# Designing a minibinder against a CheW-like protein from Lactonifactor

Target, a CheW-like domain-containing protein (possibly a single domain of it): MDYITVNTGTRIFYIEKKMTEAIVRDPEILTVPEGEENLLGLSVYHGRLVVYHQLGDKKSYSCGIIIKAGGEMLPGIPADTVGEEEADPSCLTMLMEGVWGKKSD

Starting design, a helical minibinder of 73 residues: MSKKEEKRAEKFKEFFKKILPKLLKEGTSPEVIYMILLKLIKLFLGPKESKKVAKEVLEALEEILEEIKKEKQ

The predicted pose of the binder on its target:
Amino acid sequence: MDYITVNTGTRIFYIEKKMTEAIVRDPEILTVPEGEENLLGLSVYHGRLVVYHQLGDKKSYSCGIIIKAGGEMLPGIPADTVGEEEADPSCLTMLMEGVWGKKSD
Amino acid sequence: MSKKEEKRAEKFKEFFKKILPKLLKEGTSPEVIYMILLKLIKLFLGPKESKKVAKEVLEALEEILEEIKKEKQ
């Protein structure tokens, strides 16, 4: 299966390419007041709201990976080091729909 | 409504004033914006938020949406 990879320096996350709505360069992410620590913020993408959550420890990002979802809100992943990789999903653990991590992590 | 809840409501009103114009520029209808804001209140303030705080924030945002709507038409 084809994946988009996000390398945070300590972990690699695997995002199903078929579940990727878009990759947005330098998204304008608005920080939410009093939000939970893993909530980076919100952005707008073609009239829909993207909710960005930190999956790793790295706080810097150069792009946002938007995950396909029904409804008005889409999950977003802030990313800096992005790649592509074909992998066997049996070697991975699903963290959320369309987003995987390594079983050893 | 407690003083703590009032301060939270004001902070979220200020945040929503920043995001509303962005949604409108992208062509999102006021009705869809209203539904998104309801979901955002639940997401950020949690399921324990009082109905009073949610209603006050939504009423303020409805006024802002009405004013923007008049200027576009």

The site centered on a nonpolar patch of the target, formed by strand residues Leu42, Val44 and Leu49 and loop residues Leu30, Val32 and Pro33. Acidic Glu28, Glu34 and Glu72 lay in the surrounding loops. The binder met this surface with its first two helices.

All structures here were modeled, so every effect on binding is a prediction rather than a measurement. Each step was made on the running best and compared with it.

## Step 1: I19L

Binder Ile19, in helix 1, packed against the target's Leu30, Leu42 and Leu49. Its replacement by leucine was predicted to strengthen binding, and the variant became the running best.

Leu19 kept Leu30 and Leu49 but lost Leu42, while binder Arg8 and Phe12 gained packing on target Glu34 and Val32, respectively. Leucine branches farther from the backbone than isoleucine and generally suits helices better, which may have helped helix 1 settle.

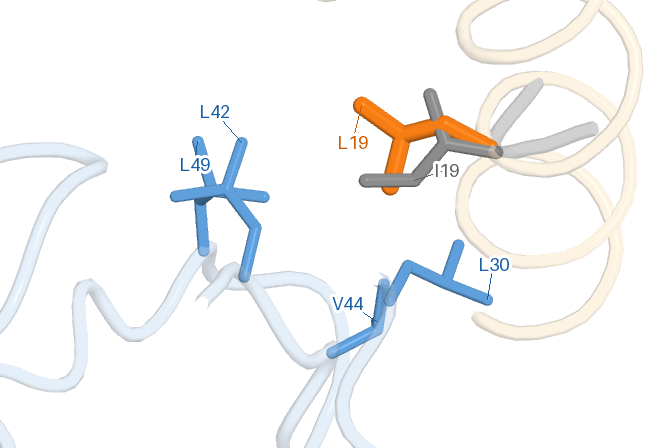
I19L near target Leu30, Leu42, Val44 and Leu49, with the old side chain gray, the new one orange and target residues blue. These views use one predicted model apiece and draw its polar contacts as dashes; the discussion ignores those that don't recur across predictions.

## Step 2: K22M, E26N, F44L, A60F

In helix 1, Lys22 formed a salt bridge with target Glu28 and touched Leu30 and Val44, while Glu26 lay against Val44, His46 and Gly47. Phe44 in helix 2 packed on target Val32, Leu39 and Leu42; Ala60 in helix 3 had no steady target contact. Together, the substitutions were predicted to strengthen binding greatly, and all four were carried forward.

Met22 packed on target Glu28, Leu30, Ser43 and Val44, and Asn26 hydrogen-bonded to the His46 backbone. Leu44 retained only Val32, and Phe60 stayed off the interface. Methionine's flexible, nonpolar chain plausibly suited this patch, but no single substitution could be credited.

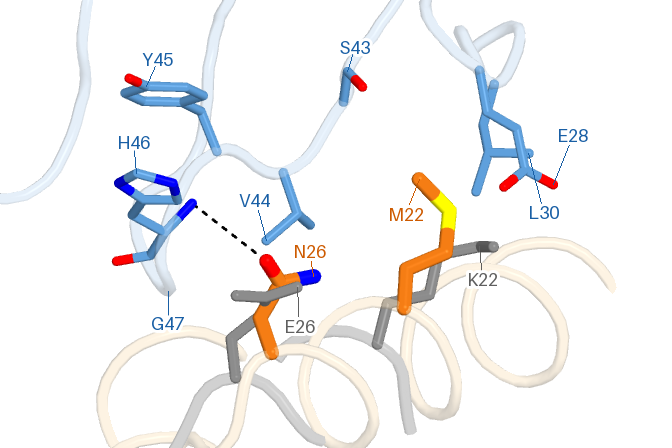
K22M and E26N beside target Glu28, Leu30 and Ser43 through Gly47.

## Step 3: V53Y

Binder Val53, in helix 3, made no lasting contact with the target. Tyrosine there was predicted to weaken binding sharply.

The variant could not be placed confidently on the target. Perhaps the large ring disturbed packing among the binder's own helices.

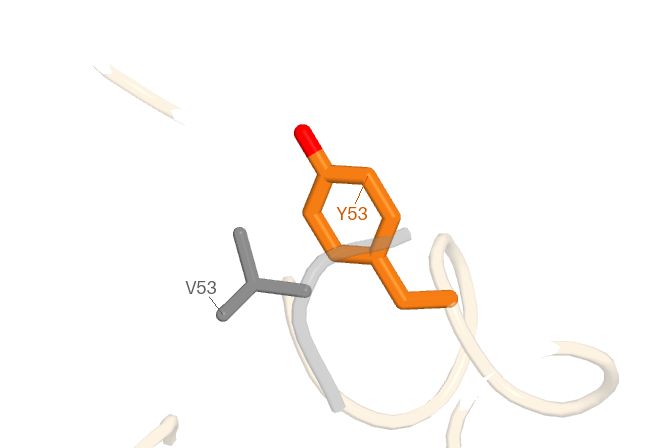
V53Y laid onto the earlier design's pose, with no target residue close enough to draw.

## Step 4: L40Y

Leu40, in helix 2 of the binder, rested on target Leu42, Leu49 and Met73. With tyrosine in its place, predicted binding was much weaker.

Tyr40 touched the same residues, though binder Phe12 lost target Glu34 and Lys11 regained Pro33. A rigid ring with a polar hydroxyl probably fitted this nonpolar surface less well than leucine did.

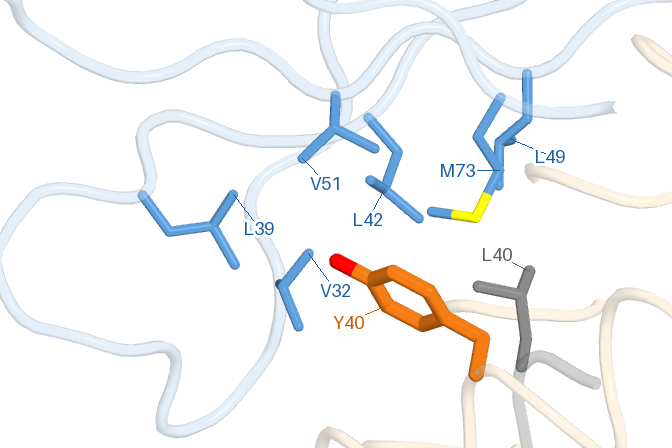
L40Y among target Val32, Leu39, Leu42, Leu49, Val51 and Met73.

## Step 5: R8I, F12I, K39T, L44F

Binder Arg8 and Lys39 formed salt bridges with target Glu34 and Glu72, respectively. Phe12 covered Pro33 and Glu34, and Leu44 touched Val32. This combination was predicted to weaken binding severely.

No reliable pose emerged. Removing both charge pairs and an aromatic contact could have been costly, although the individual effects were inseparable.

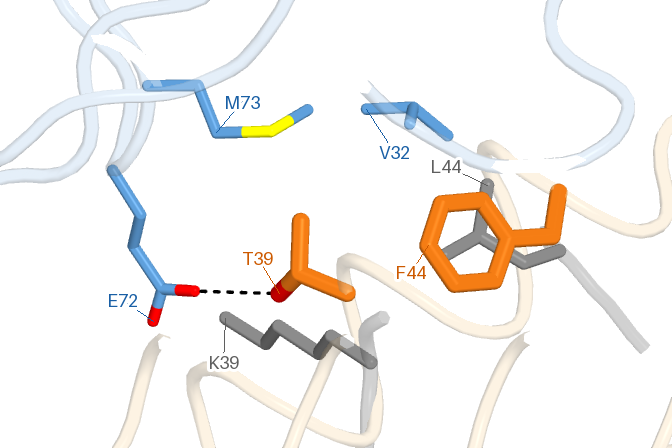
L44F and K39T near target Val32, Glu72 and Met73.

## Step 6: P21E

Binder Pro21 sat within helix 1, without a steady target contact. Glutamate at this position was predicted to strengthen binding, and the running best now included it.

Glu21 also stayed clear of the target, so direct contacts did not explain the gain. Proline lacks the backbone NH needed for helical hydrogen bonding, and replacing it may have steadied the helix carrying much of the interface.

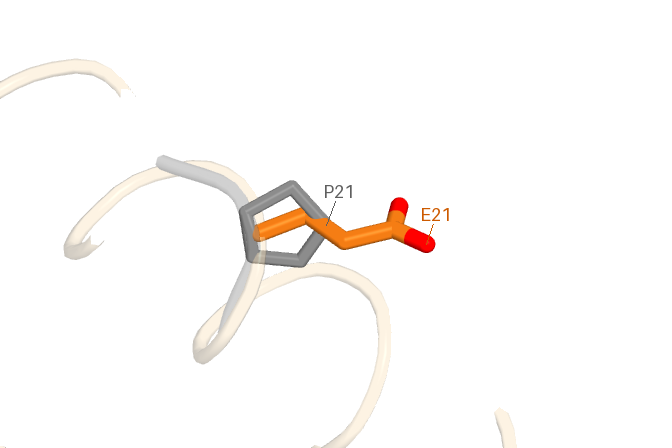
P21E, with no target residue near enough to be shown.

## Step 7: F12R, N26S, L40F, I41V

In the running best, Phe12 packed on target Pro33 and Glu34, Asn26 on Val44, and Leu40 on Leu42 and Leu49. Ile41, in helix 2, was off the interface. The prediction for these substitutions was a large weakening of binding.

Arg12 found no steady partner, and binder Leu19 lost both target Leu30 and Leu49. Ser26 hydrogen-bonded to the target's Gly47 backbone, Phe40 traded Leu49 for Val32, and Val41 remained out of contact. The lost nonpolar packing may have outweighed the new hydrogen bond.

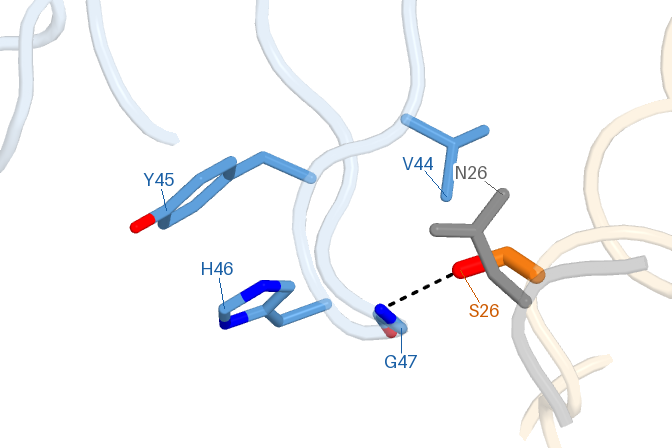
N26S beside target Val44, Tyr45, His46 and Gly47.

## Step 8: F12I, F15I, N26H, K39D

Binder Phe15, in helix 1, spanned target Leu30, Thr31, Val32, Pro33 and Leu42, next to Phe12 on Pro33 and Glu34. Asn26 touched Val44, and Lys39 paired with Glu72. Changing all four was predicted to weaken binding considerably.

Ile12 lost steady contact, Ile15 reached only Val32, and His26 merely grazed Val44. Asp39 touched Met73 but could not pair with acidic Glu72. Binder Lys11 gained a salt bridge to target Glu34, apparently too little to offset these losses.

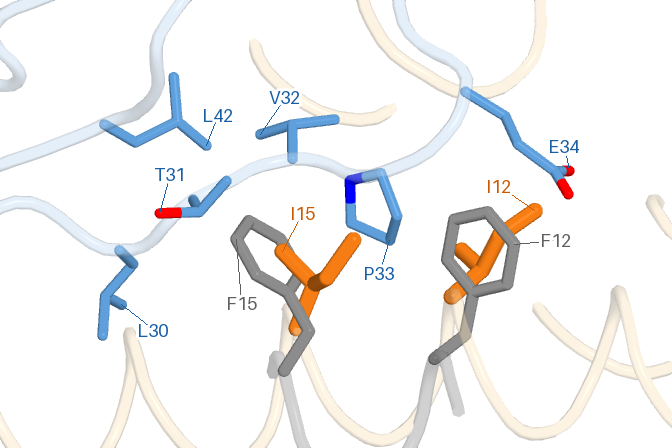
F15I and F12I against target Leu30 through Glu34 and Leu42.

## Step 9: F12R, N26A, L40Y, I41V

These substitutions replaced Phe12 over target Pro33 and Glu34, Asn26 at Val44, Leu40 on Leu42 and Leu49, and the noncontacting Ile41. Binding was predicted to weaken drastically.

The binder's placement was too uncertain to assign contacts. L40Y had been unfavorable alone and may have contributed here.

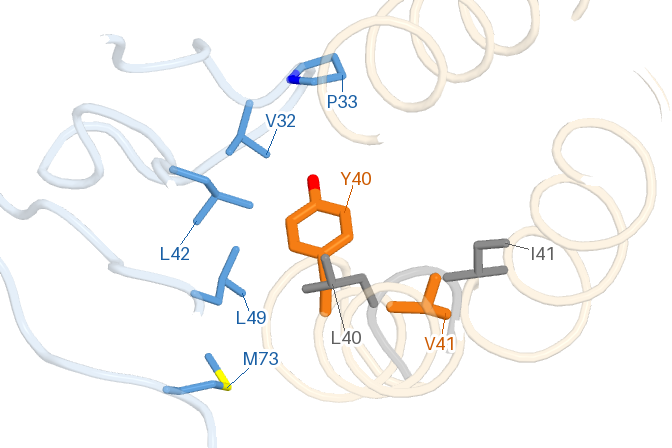
L40Y and I41V near target Val32, Pro33, Leu42, Leu49 and Met73.

## Step 10: K11R, N26Q, I36Y, L40F

Binder Lys11 only brushed target Pro33, and Asn26 lay on Val44. In helix 2, Ile36 touched Leu49, and Leu40 touched Leu42 and Leu49. The set was predicted to weaken binding.

Arg11 nevertheless formed a salt bridge with target Glu34, and Gln26 hydrogen-bonded to the His46 backbone. Tyr36 kept Leu49, while Phe40 added Met73. These contacts did not explain the decline, though neighboring rings might have crowded helix 2.

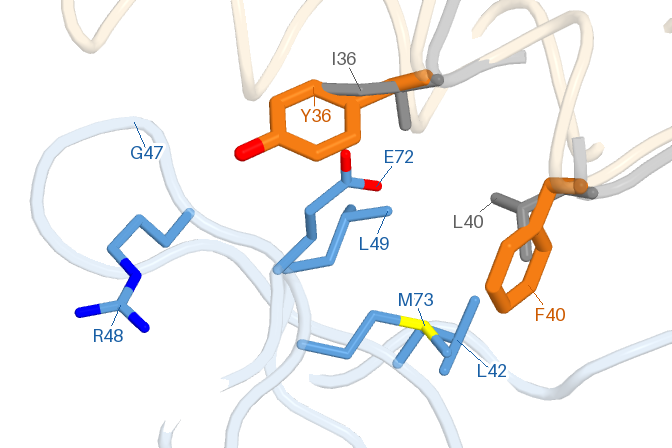
L40F and I36Y facing target Leu42, Gly47, Arg48, Leu49, Glu72 and Met73.

## Step 11: L40Y

This substitution was now made alone in the design carrying Glu21, where Leu40 packed on target Leu42 and Leu49. It was again predicted to weaken binding, though less severely than in step 4.

Tyr40 added Met73, and binder Lys25 paired with target Glu28, but binder Leu19 and Ile36 both lost Leu49. The larger side chain may have kept its neighbors from seating against the strand.

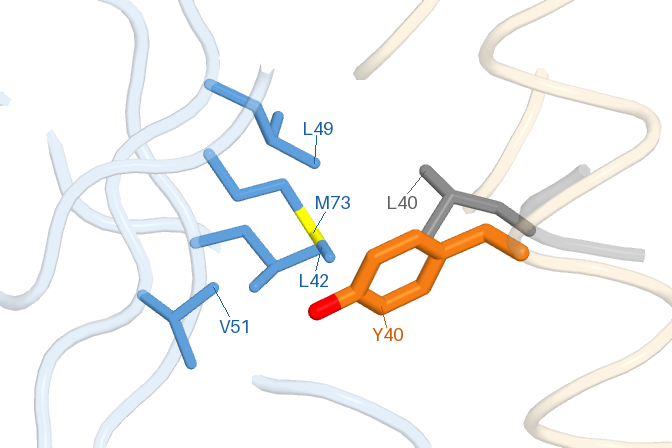
L40Y with target Leu42, Leu49, Val51 and Met73.

## Step 12: M22D

Binder Met22 lay across target Glu28, Leu30, Ser43 and Val44. Introducing aspartate was predicted to weaken binding.

Asp22 kept packing only on Val44 and brought a negative charge close to Glu28. Binder Thr28 gained a hydrogen bond to the target's Gly47 backbone, while Ile36 lost Leu49. Charge repulsion and reduced nonpolar coverage were the likely costs.

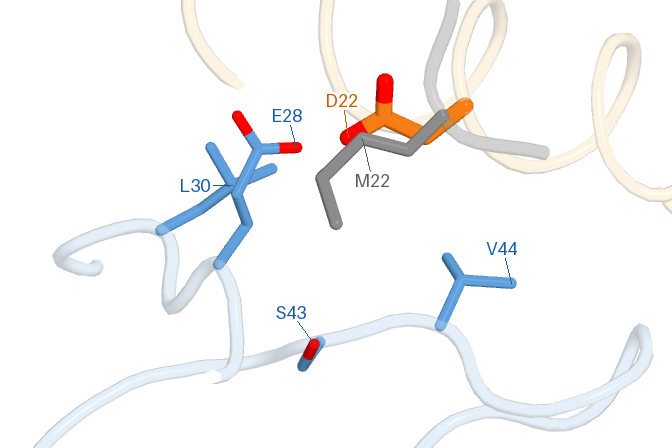
M22D beside target Glu28, Leu30, Ser43 and Val44.

## Step 13: F12Y, F15D, M22L, L40F

Phe12 and Phe15 together covered the target loop from Leu30 to Glu34. Met22 bridged Leu30 and Val44, and Leu40 sat on Leu42 and Leu49. Far weaker binding was predicted for this variant.

Modeling gave no dependable complex. A carboxylate at position 15 would be costly to bury against nonpolar residues, making F15D a plausible but unisolated cause.

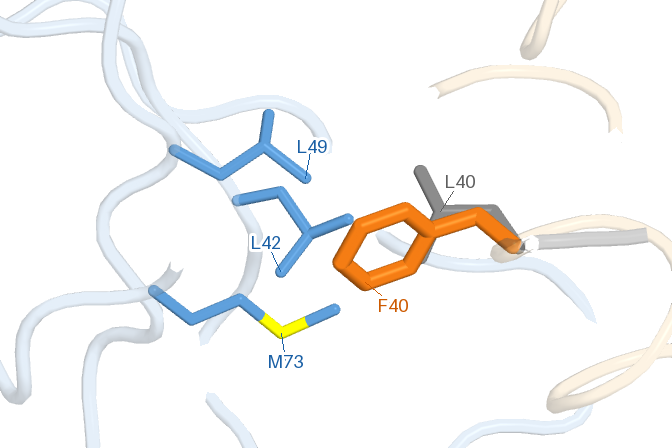
L40F laid onto the earlier design's pose, near target Leu42, Leu49 and Met73.

## Step 14: V53Y

Binder Val53 still lay away from the target in the design carrying Glu21. Tyrosine was once more predicted to weaken binding greatly.

This time a pose was obtained, in which Tyr53 made no steady target contact and binder Leu19 lost target Leu49. As in step 3, an indirect effect through the binder's fold seemed plausible.

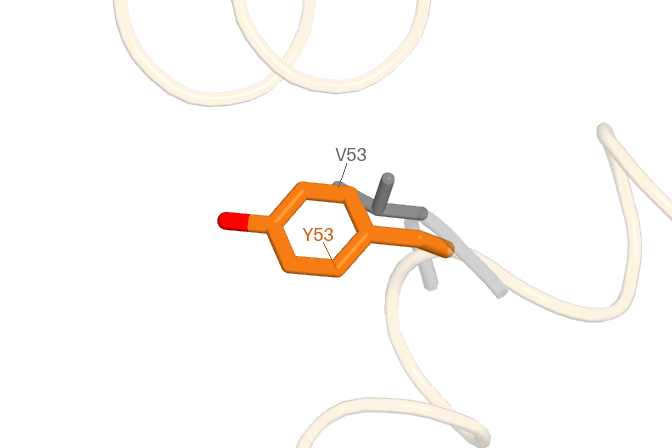
V53Y, with no target residue within drawing range.

## Step 15: F12M, F15K, K39D, L44F

Phe12 and Phe15 lay on the target loop around Pro33, Lys39 paired with Glu72, and Leu44 met Val32. Substituting them together was predicted to weaken binding by a wide margin.

No trustworthy binding pose resulted. On the earlier pose, Lys15 would bring charge into the nonpolar patch and Asp39 would face another acid; either might have contributed.

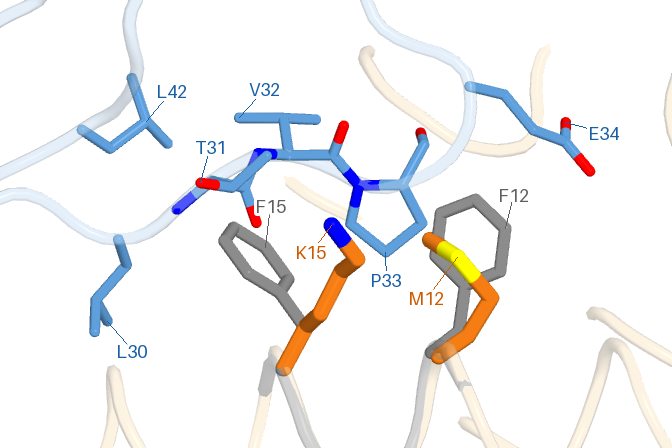
F15K and F12M laid onto the earlier design's pose, beside target Leu30 through Glu34 and Leu42.

## Step 16: Y34L

Binder Tyr34, in helix 2, had no persistent target contact. Leucine left predicted binding essentially unchanged, and the running best kept tyrosine.

Leu34 was likewise off the interface, suggesting that the ring was dispensable here.

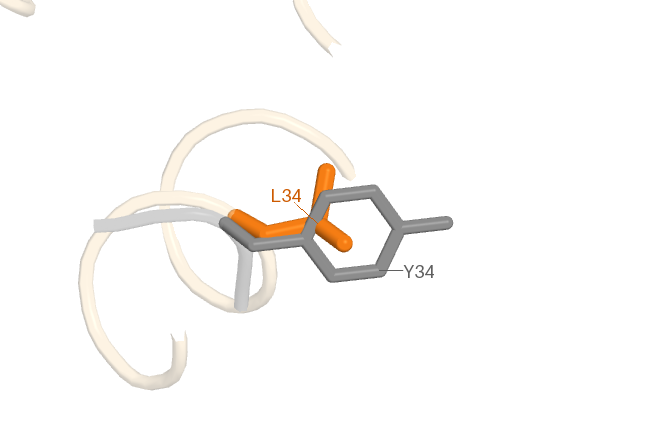
Y34L, with no target residue close enough to appear.

## Step 17: F15Y, L23F, N26T, L40Y

Phe15 packed on target Leu30 through Pro33 and on Leu42. Leu23 and Asn26, both in helix 1, touched Val44, while Leu40 met Leu42 and Leu49. The combined substitutions were predicted to weaken binding.

Tyr15 preserved its packing and hydrogen-bonded to the backbones of target Leu30 and Leu42. Phe23 extended to Gly47, Arg48 and Leu49, and Tyr40 to Val51 and Met73, but Thr26 made only glancing contacts. Binder Phe12 lost target Glu34, and Lys18 lost Leu30. L40Y alone could have accounted for the decline, leaving the value of Tyr15 and Phe23 unresolved.

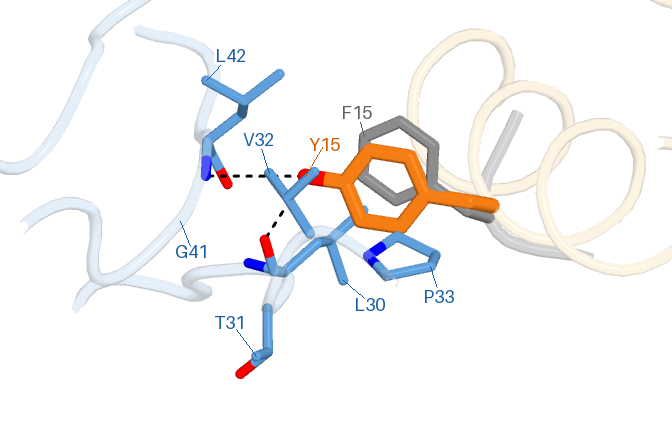
F15Y among target Leu30 through Pro33, Gly41 and Leu42.

## Step 18: F12R

Binder Phe12 packed against target Pro33 and Glu34. On its own, arginine here was predicted to weaken binding strongly.

Arg12 scarcely touched Glu34 and formed no salt bridge. Binder Leu19 also lost target Leu49, and Met22 lost Leu30. Aromatic rings pack well on proline, so Phe12 probably helped anchor helix 1. This substitution could have been enough to explain steps 7 and 9.

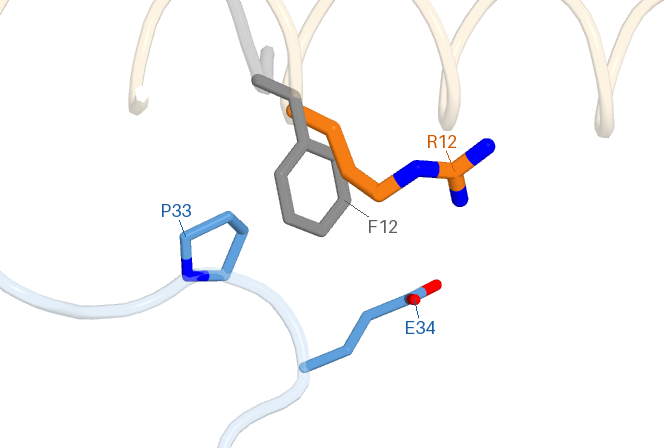
F12R beside target Pro33 and Glu34.

## The overall best design

The best design came from step 6 and carried I19L, P21E, K22M, E26N, F44L and A60F. It had a confidently modeled interface and was predicted to bind far more strongly than the start.

Final sequence: MSKKEEKRAEKFKEFFKKLLEMLLKNGTSPEVIYMILLKLIKLLLGPKESKKVAKEVLEFLEEILEEIKKEKQ

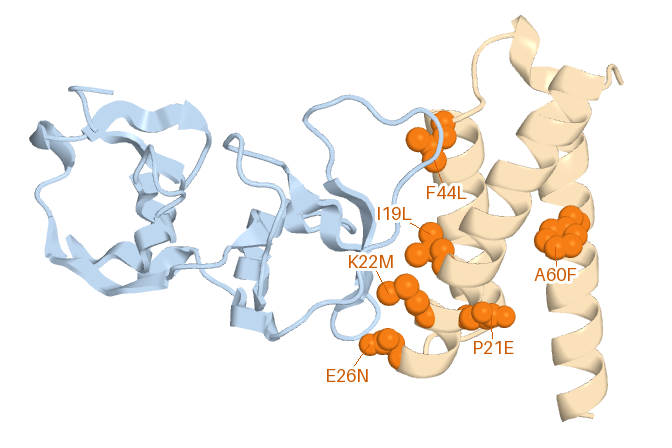
The final complex, with the target pale blue, the binder pale orange and side chains differing from the start as orange spheres.

## What this target wants from a binder

The predictions favored a nonpolar binding face with positive charges at its rim. On helix 1, Phe12 covered target Pro33, and Phe15 spanned the adjoining loop and Leu42. Both positions appeared to need a ring, although only position 12 was changed alone. Leu19, Met22 and Leu23 continued the nonpolar face over target Leu30, Leu49 and Val44, with neutral Asn26 at its end.

On helix 2, aliphatic Ile36, Leu40 and Leu44 covered target Leu49, Leu42 and Val32. Binder Arg8 and Lys39 complemented target Glu34 and Glu72, though neither salt bridge was tested in isolation.

The clearest things to avoid were arginine at binder position 12, aspartate at 22 and tyrosine at 40 or 53. Combinations placing charge at 15, aspartate at 39 or phenylalanine at 40 also fared poorly. Away from the interface, the predictions favored glutamate over proline at 21, probably because a steadier helix presented its side chains better.